# Mutating an antibody Fv against a Paenibacillus IDEAL domain-containing protein

The target is an IDEAL domain-containing protein from Paenibacillus.

Target sequence: MHRRQWLAAYEKLVLLSDEYSRRIATCKEIIEVVIGGVYRSQVNWHQETLSEIIAAILDIQYSLELKLRLIEAEKAFLARLIDRNSDNH

Starting Fv, numbered sequentially along each chain: VH: EVQLVESGGGLVQPGGSLRLSCAASGFDFDEFFMHWVRQAPGKGLEWVGLILTNSGSTIYDPKFQDRATISADNSKNTAYLQMNSLRAEDTAVYYCARIFLFYRDYWGQGTLVTVSS VL: DIQMTQSPSSLSASVGDRVTITCRASRDIDDYLNWYQQKPGKAPKVLIYYADSLEEGVPSRFSGSGSGTDYTLTISSLQPEDFATYYCLQLYDDVSTFGQGTKVEIK

In silico complex, binder last:
Amino acid sequence: MHRRQWLAAYEKLVLLSDEYSRRIATCKEIIEVVIGGVYRSQVNWHQETLSEIIAAILDIQYSLELKLRLIEAEKAFLARLIDRNSDNH
Amino acid sequence: EVQLVESGGGLVQPGGSLRLSCAASGFDFDEFFMHWVRQAPGKGLEWVGLILTNSGSTIYDPKFQDRATISADNSKNTAYLQMNSLRAEDTAVYYCARIFLFYRDYWGQGTLVTVSS
Amino acid sequence: DIQMTQSPSSLSASVGDRVTITCRASRDIDDYLNWYQQKPGKAPKVLIYYADSLEEGVPSRFSGSGSGTDYTLTISSLQPEDFATYYCLQLYDDVSTFGQGTKVEIK
């Protein structure tokens, strides 16, 4: 019974890790858009406000990256449990 | 079987320091995480922090950030909590635990730290 | 930090009663919540993980529900062995936080 429960948990963690990866990618892409917009903009953007916005996005990104690391650690642990208990057929 | 065993508790004077140990067995210590949780007598549970043992990355509740250090020695399958500048309010049972989203937790039995003159 | 407000702080109930304990998070925690039971002198024991998943070996009279900011632990028919303190823990943020606990007394 344990192995089926562990496989179900592992599958949920895969979905969570995919979700966090997409959220991290969104942060990275928005930062690139903002930086690119500064180069292409005809409007003189307020630099201190821009720096504050980028810092806020980076804070979100770093928090998501830490959470992803925890999810990956739990995935790795469950993968080993599954392997050890798939053992002798 | 998974076991977590805390040690290093005892009587400490105010202003002193203490290092608690959490010896782990029954799983691969290298690719996982370890939480520290404490409980003052008659009070609720308080999360202190965690370590990701494969990277050494740590997260602390801000109230402990300045005076707590969590570390690990993977060759000994042991995590550590170093506490400095201890005060009477730090008197508590300290637990190490592996806390999961989708799997059962593992908790040690706890080790008592008493901060008193 | 995400604050977890747990209610009630304590309650008394008779064997067979339905007991409900709530946790409210200061922001959406996306079901990243565990429920714990702790008896005097013992380490906490997880009952429910990820808001509504019952831990193996935990009696089916325990259930978890809720979403977003509001989560509930229910004991459908209280038993004498359910005398304990109950805690929620949010695992959404990188800093985790416990609720302050609910002491359940059997009358």

All structures and binding outcomes here are computational predictions, not laboratory measurements.

## Candidate 1: heavy Asn54Asp + light Asp94Asn

Heavy Asn54 lies in CDR-H2 and light Asp94 in CDR-L3. Their contacts are unknown because the starting Fv cannot be placed reliably on the target.

Predicted affinity rises sharply, and this candidate becomes the parent sequence. Light Asn94 hydrogen-bonds to target Ser63, including its backbone, while heavy Asp54 finds no stable partner. An amide can donate hydrogen bonds where a carboxylate cannot, which may help, although this pair does not separate the mutations' effects.

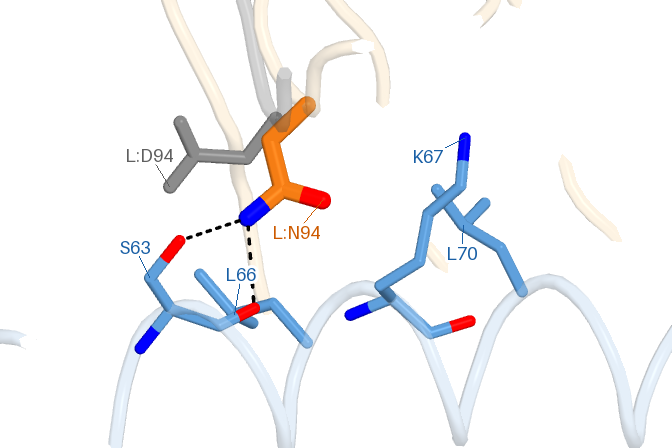
Light Asp94Asn, with the old side chain in gray, the new one in orange, and target Ser63, Leu66, Lys67 and Leu70 in blue. Each close-up shows one of several predicted models, with close polar atoms joined by dashes; some don't hold up in repeat predictions, and the text doesn't count them.

## Candidate 2: heavy Tyr103Gln + light Asn94His

Heavy Tyr103 in CDR-H3 rests against target Trp6, Phe77, Leu78 and Leu81, and light Asn94 bonds to target Ser63.

The pair is predicted to be strongly deleterious and is discarded. No reliable binding mode remains. Glutamine probably suits the hydrophobic patch poorly, and histidine may not reproduce the amide's bonding geometry; either could be responsible.

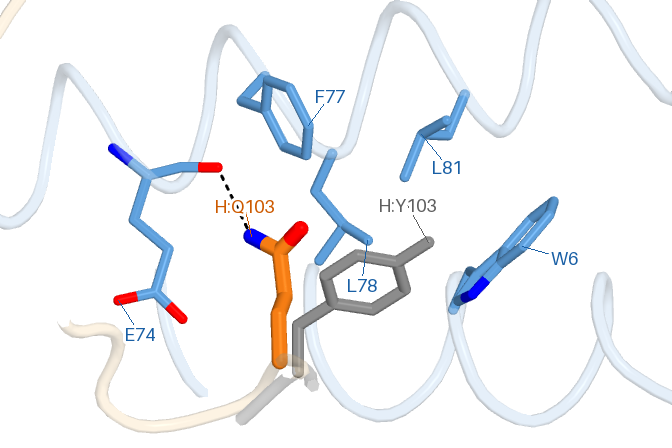
Heavy Tyr103Gln with target Trp6, Glu74, Phe77, Leu78 and Leu81.

## Candidate 3: heavy Phe33Gly + heavy Ser57Ala

Heavy Phe33 in CDR-H1 covers target Leu70, Ala73 and Glu74, while heavy Ser57 in CDR-H2 hydrogen-bonds to target Arg69.

The result is predicted to be neutral, so the parent sequence stays. Gly33 has no lasting contact, and Ala57 only grazes target Leu66 and Arg69. Light Tyr32 gains target Lys67 as heavy Tyr103 loses target Leu78. Neither the ring nor the hydroxyl appears essential.

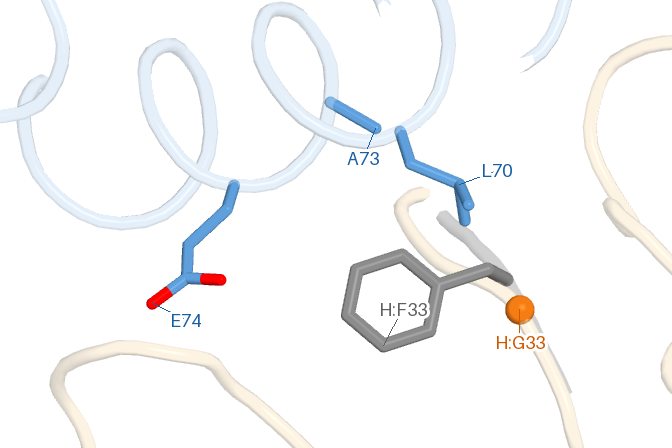
Heavy Phe33Gly with target Leu70, Ala73 and Glu74.

## Candidate 4: heavy Ser55Gln + heavy Ile59Phe

In CDR-H2, heavy Ser55 has no persistent contact and heavy Ile59 leans on target Leu66.

This candidate underperforms in silico and is dropped. Phe59 keeps target Leu66, Gln55 reaches target Arg69, and heavy Asp54 forms a salt bridge to that arginine. Light Tyr32 also gains target Tyr20. However, light Tyr92 and Asn94 lose hydrogen bonds to target Lys67 and Ser63, respectively, suggesting that the added bulk displaces CDR-L3.

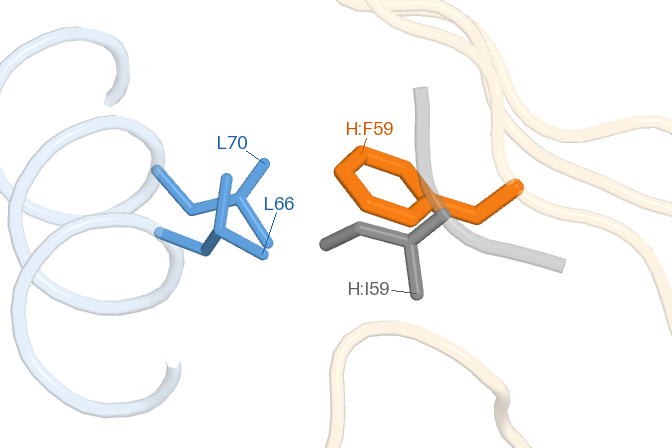
Heavy Ile59Phe with target Leu66 and Leu70.

## Candidate 5: heavy Phe27Leu

Heavy Phe27 in CDR-H1 makes no consistent contact with the target.

Leucine is predicted to boost binding and enters the parent sequence. It meets target Arg84, while heavy Ser55 gains a hydrogen bond to target Arg69 and heavy Phe102 reaches target Leu16. These scattered gains suggest that the smaller side chain lets the loops settle differently.

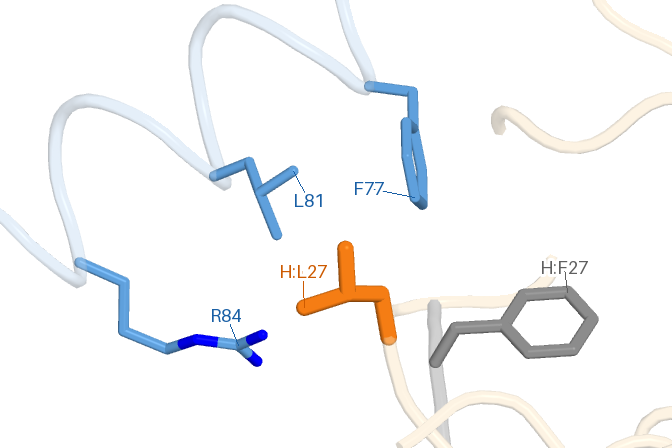
Heavy Phe27Leu with target Phe77, Leu81 and Arg84.

## Candidate 6: heavy Phe33Val + heavy Leu52Ile

Heavy Phe33 spans target Leu70, Ala73 and Glu74, and heavy Leu52 in CDR-H2 lies against target Arg69 and Leu70.

The pair outperforms the parent sequence in silico and is carried forward. Val33 retains only target Leu70, Ile52 keeps the leucine's partners, and heavy Asp28 gains packing and a salt bridge with target Arg80. Compact, branched side chains may seat the helix better, though neither mutation is tested alone.

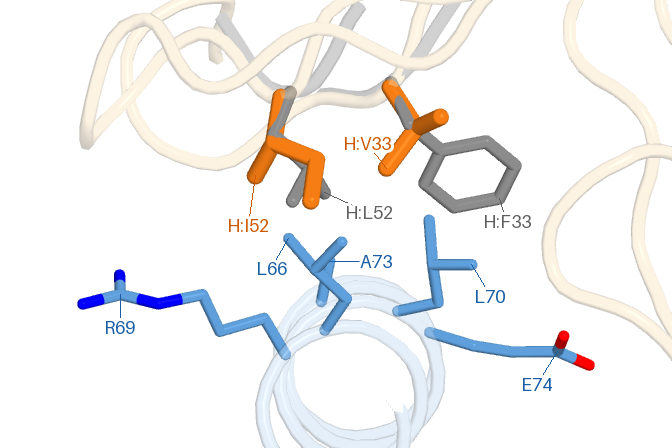
Heavy Leu52Ile and Phe33Val with target Leu66, Arg69, Leu70, Ala73 and Glu74.

## Candidate 7: heavy Leu50Phe + heavy Ile52Ala

Both CDR-H2 residues, heavy Leu50 and Ile52, contact target Leu70, with Ile52 also touching target Arg69.

Predicted affinity falls, leaving the parent sequence in place. Phe50 adds target Leu66, and heavy Asp54 and Ser55 engage target Arg69, the former through a salt bridge. Ala52, however, hardly reaches its partners. Lost hydrophobic coverage or crowding by the new ring may outweigh the gains.

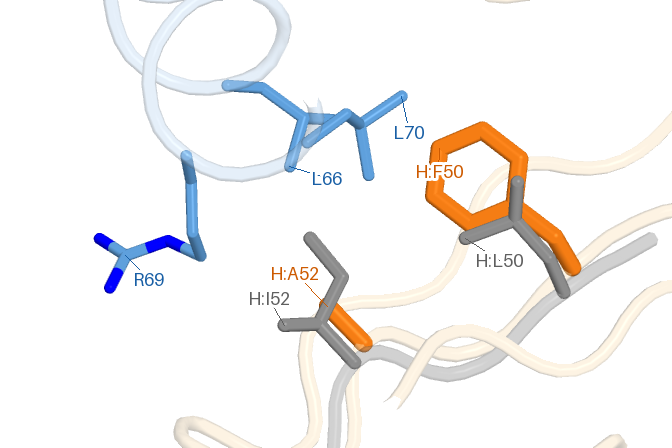
Heavy Ile52Ala and Leu50Phe with target Leu66, Arg69 and Leu70.

## Candidate 8: heavy Leu101Ile

Heavy Leu101 in CDR-H3 hydrogen-bonds through its backbone to target Glu74.

The mutation is predicted to be neutral and is not adopted. Ile101 keeps the bond, as expected for a main-chain interaction and a similar side chain.

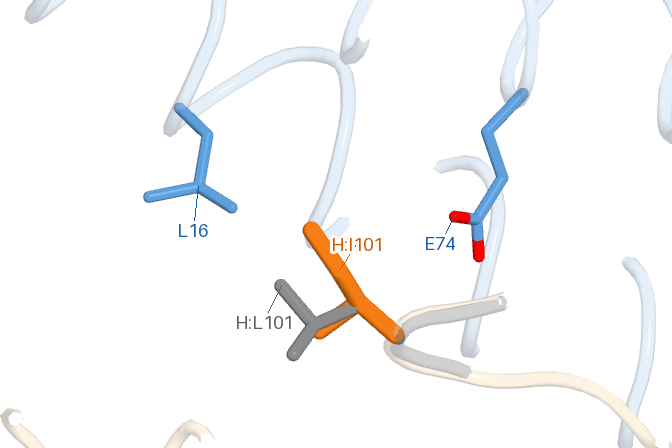
Heavy Leu101Ile with target Leu16 and Glu74.

## Candidate 9: light Asn94Asp

This mutation restores the starting residue where light Asn94 bonds to target Ser63 and its backbone.

The reversion is predicted to diminish binding, so asparagine stays. Asp94 merely brushes target Ser63 and Leu66. This isolated change supports a role for the amide, probably as a donor to the serine's backbone carbonyl.

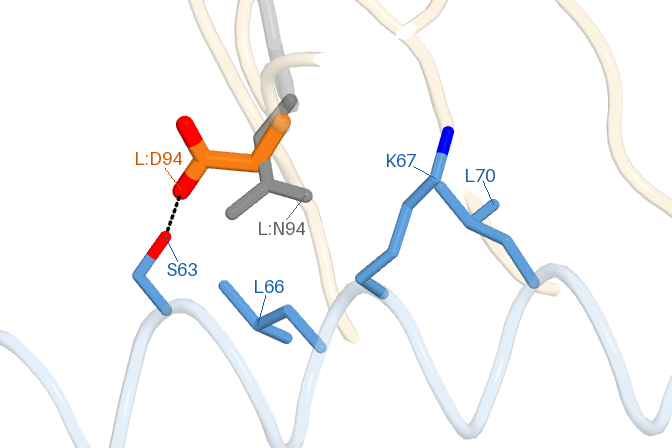
Light Asn94Asp with target Ser63, Leu66, Lys67 and Leu70.

## Candidate 10: heavy Phe32Trp + light Glu56Asn

Heavy Phe32 in CDR-H1 skims target Phe77. Light Glu56 in CDR-L2 lies against target His2 and hydrogen-bonds to it.

Predicted affinity is essentially unchanged, and the parent sequence is retained. Asn56 preserves the histidine contacts. Trp32 engages target Phe77 while heavy Tyr106 loses it, so one aromatic contact may simply replace another.

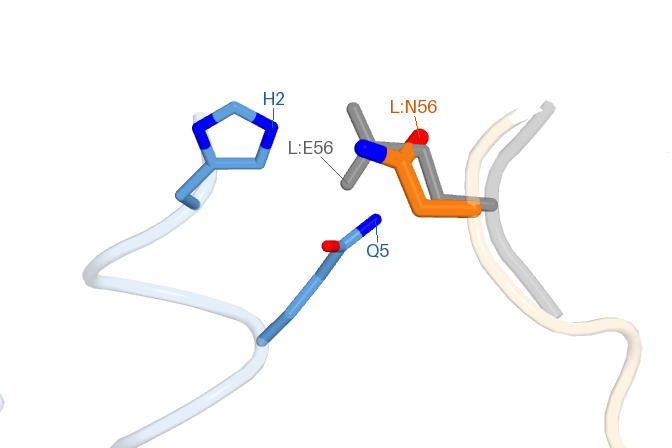
Light Glu56Asn with target His2 and Gln5.

## Candidate 11: light Leu91Lys

Light Leu91 in CDR-L3 forms a backbone hydrogen bond with target Lys67.

Lysine is predicted to be beneficial, giving a new parent sequence. The backbone bond persists, and heavy Val2 in the framework gains contact with target Phe77. The lysine side chain has no evident target partner, so the contacts leave the gain largely unexplained.

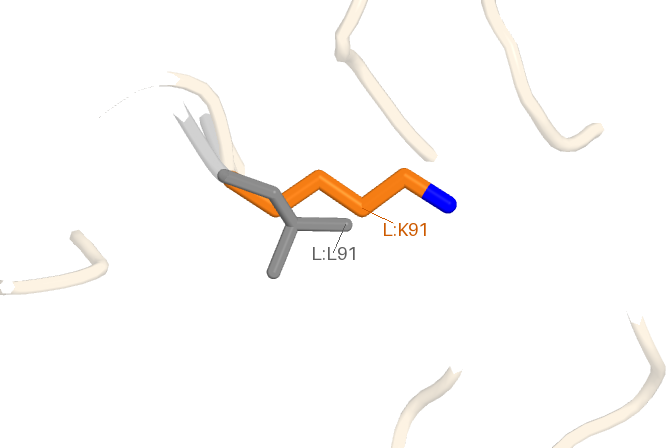
Light Leu91Lys, with no target residue near enough to be drawn.

## Candidate 12: heavy Phe100Tyr + light Tyr32Leu

Heavy Phe100 in CDR-H3 sits against target Glu74 and Phe77, while light Tyr32 in CDR-L1 only grazes target Leu16.

The pair is predicted to be deleterious and is set aside. Tyr100 keeps the same partners, Leu32 has no stable contact, and light Tyr50 gains target Lys12. Heavy Val2 and Tyr106 both lose target Phe77. Either mutation might disturb the packing around that ring.

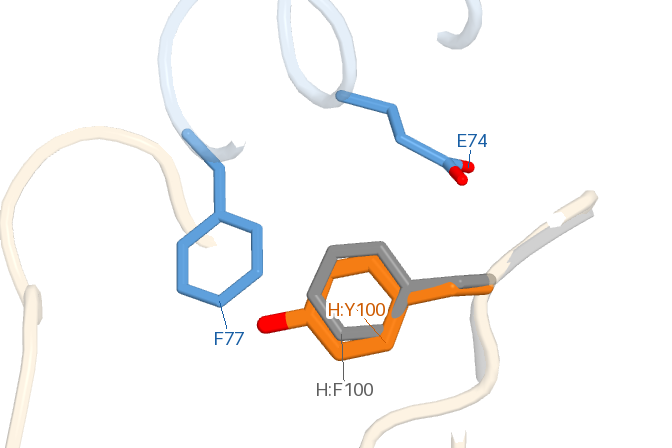
Heavy Phe100Tyr with target Glu74 and Phe77.

## Candidate 13: heavy Arg98Asn + heavy Tyr103Ile

In CDR-H3, heavy Arg98 lightly touches target Leu70, Ala73 and Glu74, and heavy Tyr103 covers target Trp6, Phe77, Leu78 and Leu81.

Predicted affinity falls, and the parent sequence stands. Asn98 has no lasting contact, Ile103 holds only target Leu78, and heavy Asp28 loses its packing against target Arg80. Heavy Leu27 and Ser57 gain target Phe77 and Arg69, respectively. Isoleucine seems too small to span the tyrosine's patch, although Arg98Asn may contribute.

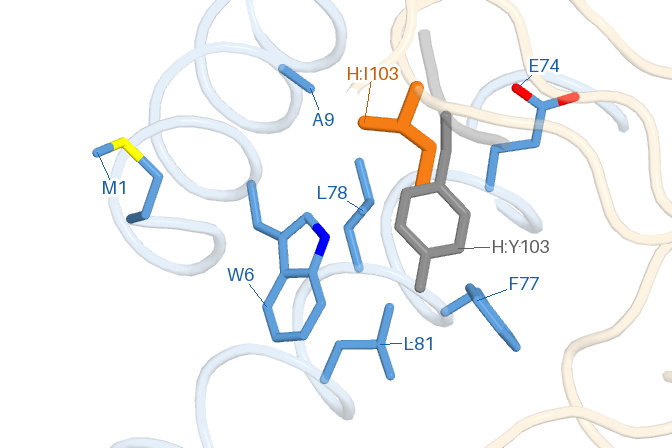
Heavy Tyr103Ile with target Met1, Trp6, Ala9, Glu74, Phe77, Leu78 and Leu81.

## Candidate 14: light Glu56Leu + light Asn94Asp

Light Glu56 now makes only marginal contact with target His2 and Gln5, while light Asn94 still bonds to target Ser63.

The combination is predicted to diminish binding and is not kept. Leu56 rests on target His2. Asp94 bonds to target Ser63 but not its backbone, and light Lys91 loses its bond to target Lys67. As in candidate 9, the missing amide is a likely cause.

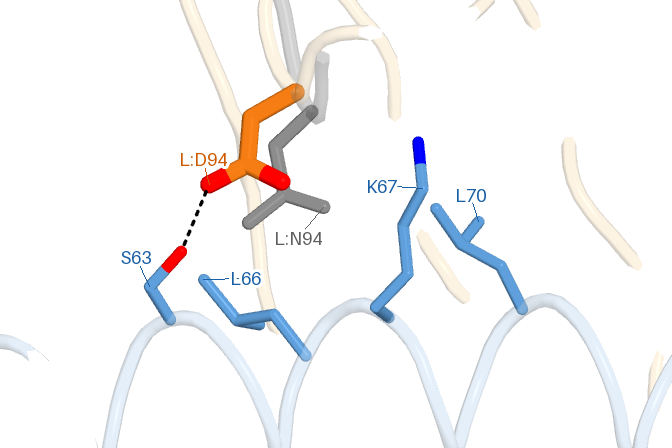
Light Asn94Asp with target Ser63, Leu66, Lys67 and Leu70.

## Candidate 15: heavy Leu27Phe + heavy Asp28Thr

In CDR-H1, heavy Leu27 now just brushes target Phe77, and heavy Asp28 lies against target Arg80 in a salt bridge.

This candidate underperforms the parent sequence in silico and is discarded. Phe27 remains marginal, and uncharged Thr28 scarcely touches the arginine. Light Tyr32 gains target Leu16, but heavy Tyr106 loses target Phe77. Both the lost salt bridge and the reversal of candidate 5 plausibly contribute.

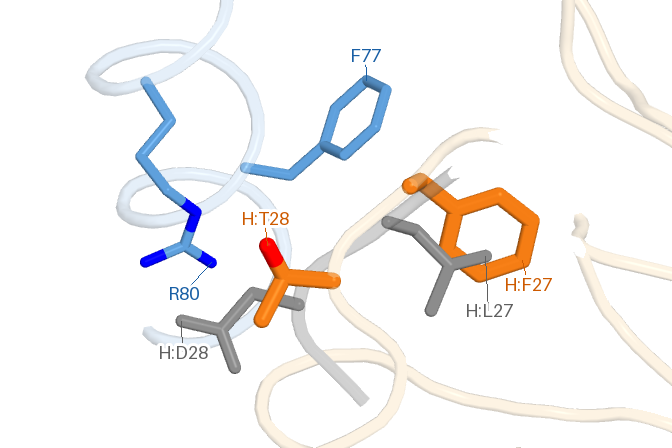
Heavy Asp28Thr and Leu27Phe with target Phe77 and Arg80.

## Candidate 16: heavy Phe102Tyr

Heavy Phe102 in CDR-H3 contacts target Ala9, Lys12 and Leu13, and its backbone bonds to target Glu74.

Predicted binding holds level, so phenylalanine remains. Tyr102 reproduces these contacts, suggesting that the hydroxyl is accommodated but adds little.

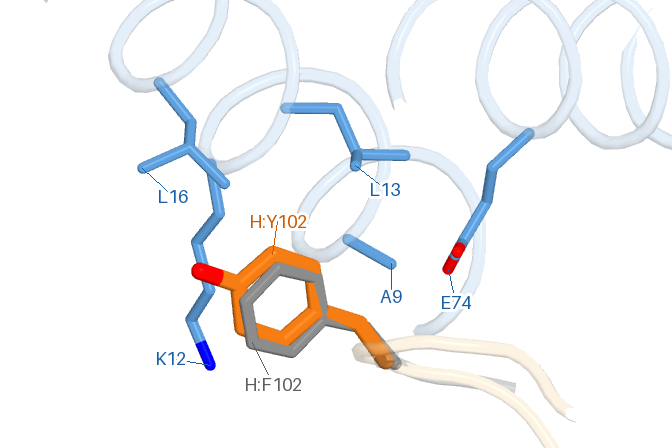
Heavy Phe102Tyr with target Ala9, Lys12, Leu13, Leu16 and Glu74.

## Candidate 17: heavy Ile52Asn + heavy Phe100Ile

Heavy Ile52 lies against target Arg69 and Leu70, and heavy Phe100 against target Glu74 and Phe77.

Predicted affinity falls steeply, and the pair is rejected. The Fv can no longer be placed with confidence. A polar amide beside target Leu70 and the loss of a ring beside target Phe77 could each undermine the packing.

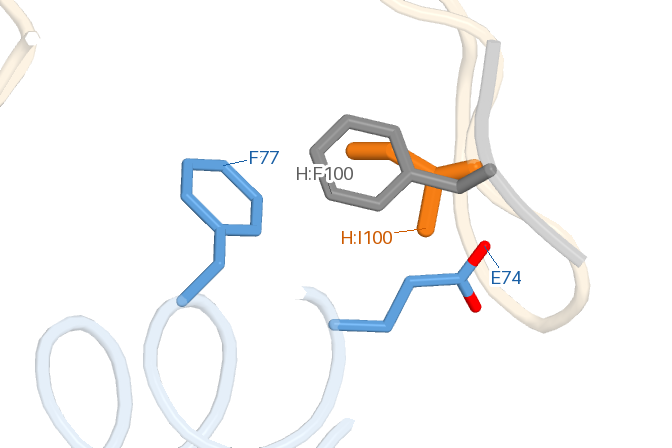
Heavy Phe100Ile with target Glu74 and Phe77.

## Final design

Candidate 11 is the best overall, with a confidently modelled interface and far stronger predicted binding than the starting Fv. It carries heavy Phe27Leu + Phe33Val + Leu52Ile + Asn54Asp and light Leu91Lys + Asp94Asn.

Final sequence: VH: EVQLVESGGGLVQPGGSLRLSCAASGLDFDEFVMHWVRQAPGKGLEWVGLIITDSGSTIYDPKFQDRATISADNSKNTAYLQMNSLRAEDTAVYYCARIFLFYRDYWGQGTLVTVSS VL: DIQMTQSPSSLSASVGDRVTITCRASRDIDDYLNWYQQKPGKAPKVLIYYADSLEEGVPSRFSGSGSGTDYTLTISSLQPEDFATYYCLQKYDNVSTFGQGTKVEIK

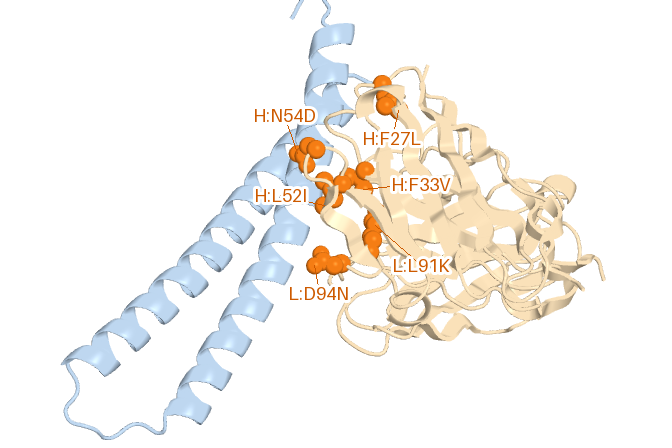
The final complex, with the target in pale blue, the binder in pale orange and side chains that differ from the start as orange spheres.

## What the predictions favor

The predictions favor an aromatic CDR-H3 against the target's helices. Heavy Phe100 and Tyr103 meet target Phe77, supported by heavy Val2, Phe32 and Tyr106, and Tyr103 extends to target Trp6, Leu78 and Leu81. Heavy 102 accepts phenylalanine or tyrosine against target Ala9, Lys12 and Leu13. Its backbone and that of heavy 101 bond to target Glu74.

Around target Leu66 and Leu70, medium-sized aliphatic residues are favored: heavy Val33, Leu50, Ile52 and Ile59. The preferred polar anchors are heavy Asp28 at target Arg80, light Asn94 at target Ser63, and the light 91 and 92 backbones at target Lys67. Leucine at heavy 27 and lysine at light 91 each raise predicted affinity, perhaps indirectly.

The clearest substitution to avoid is aspartate at light 94. Evidence from paired mutations also argues against removing the rings at heavy 100 and 103, shrinking heavy 52 or making it polar, adding bulk to CDR-H2, and neutralizing heavy 28. Extra contacts with target Arg69 do not by themselves ensure better predicted binding.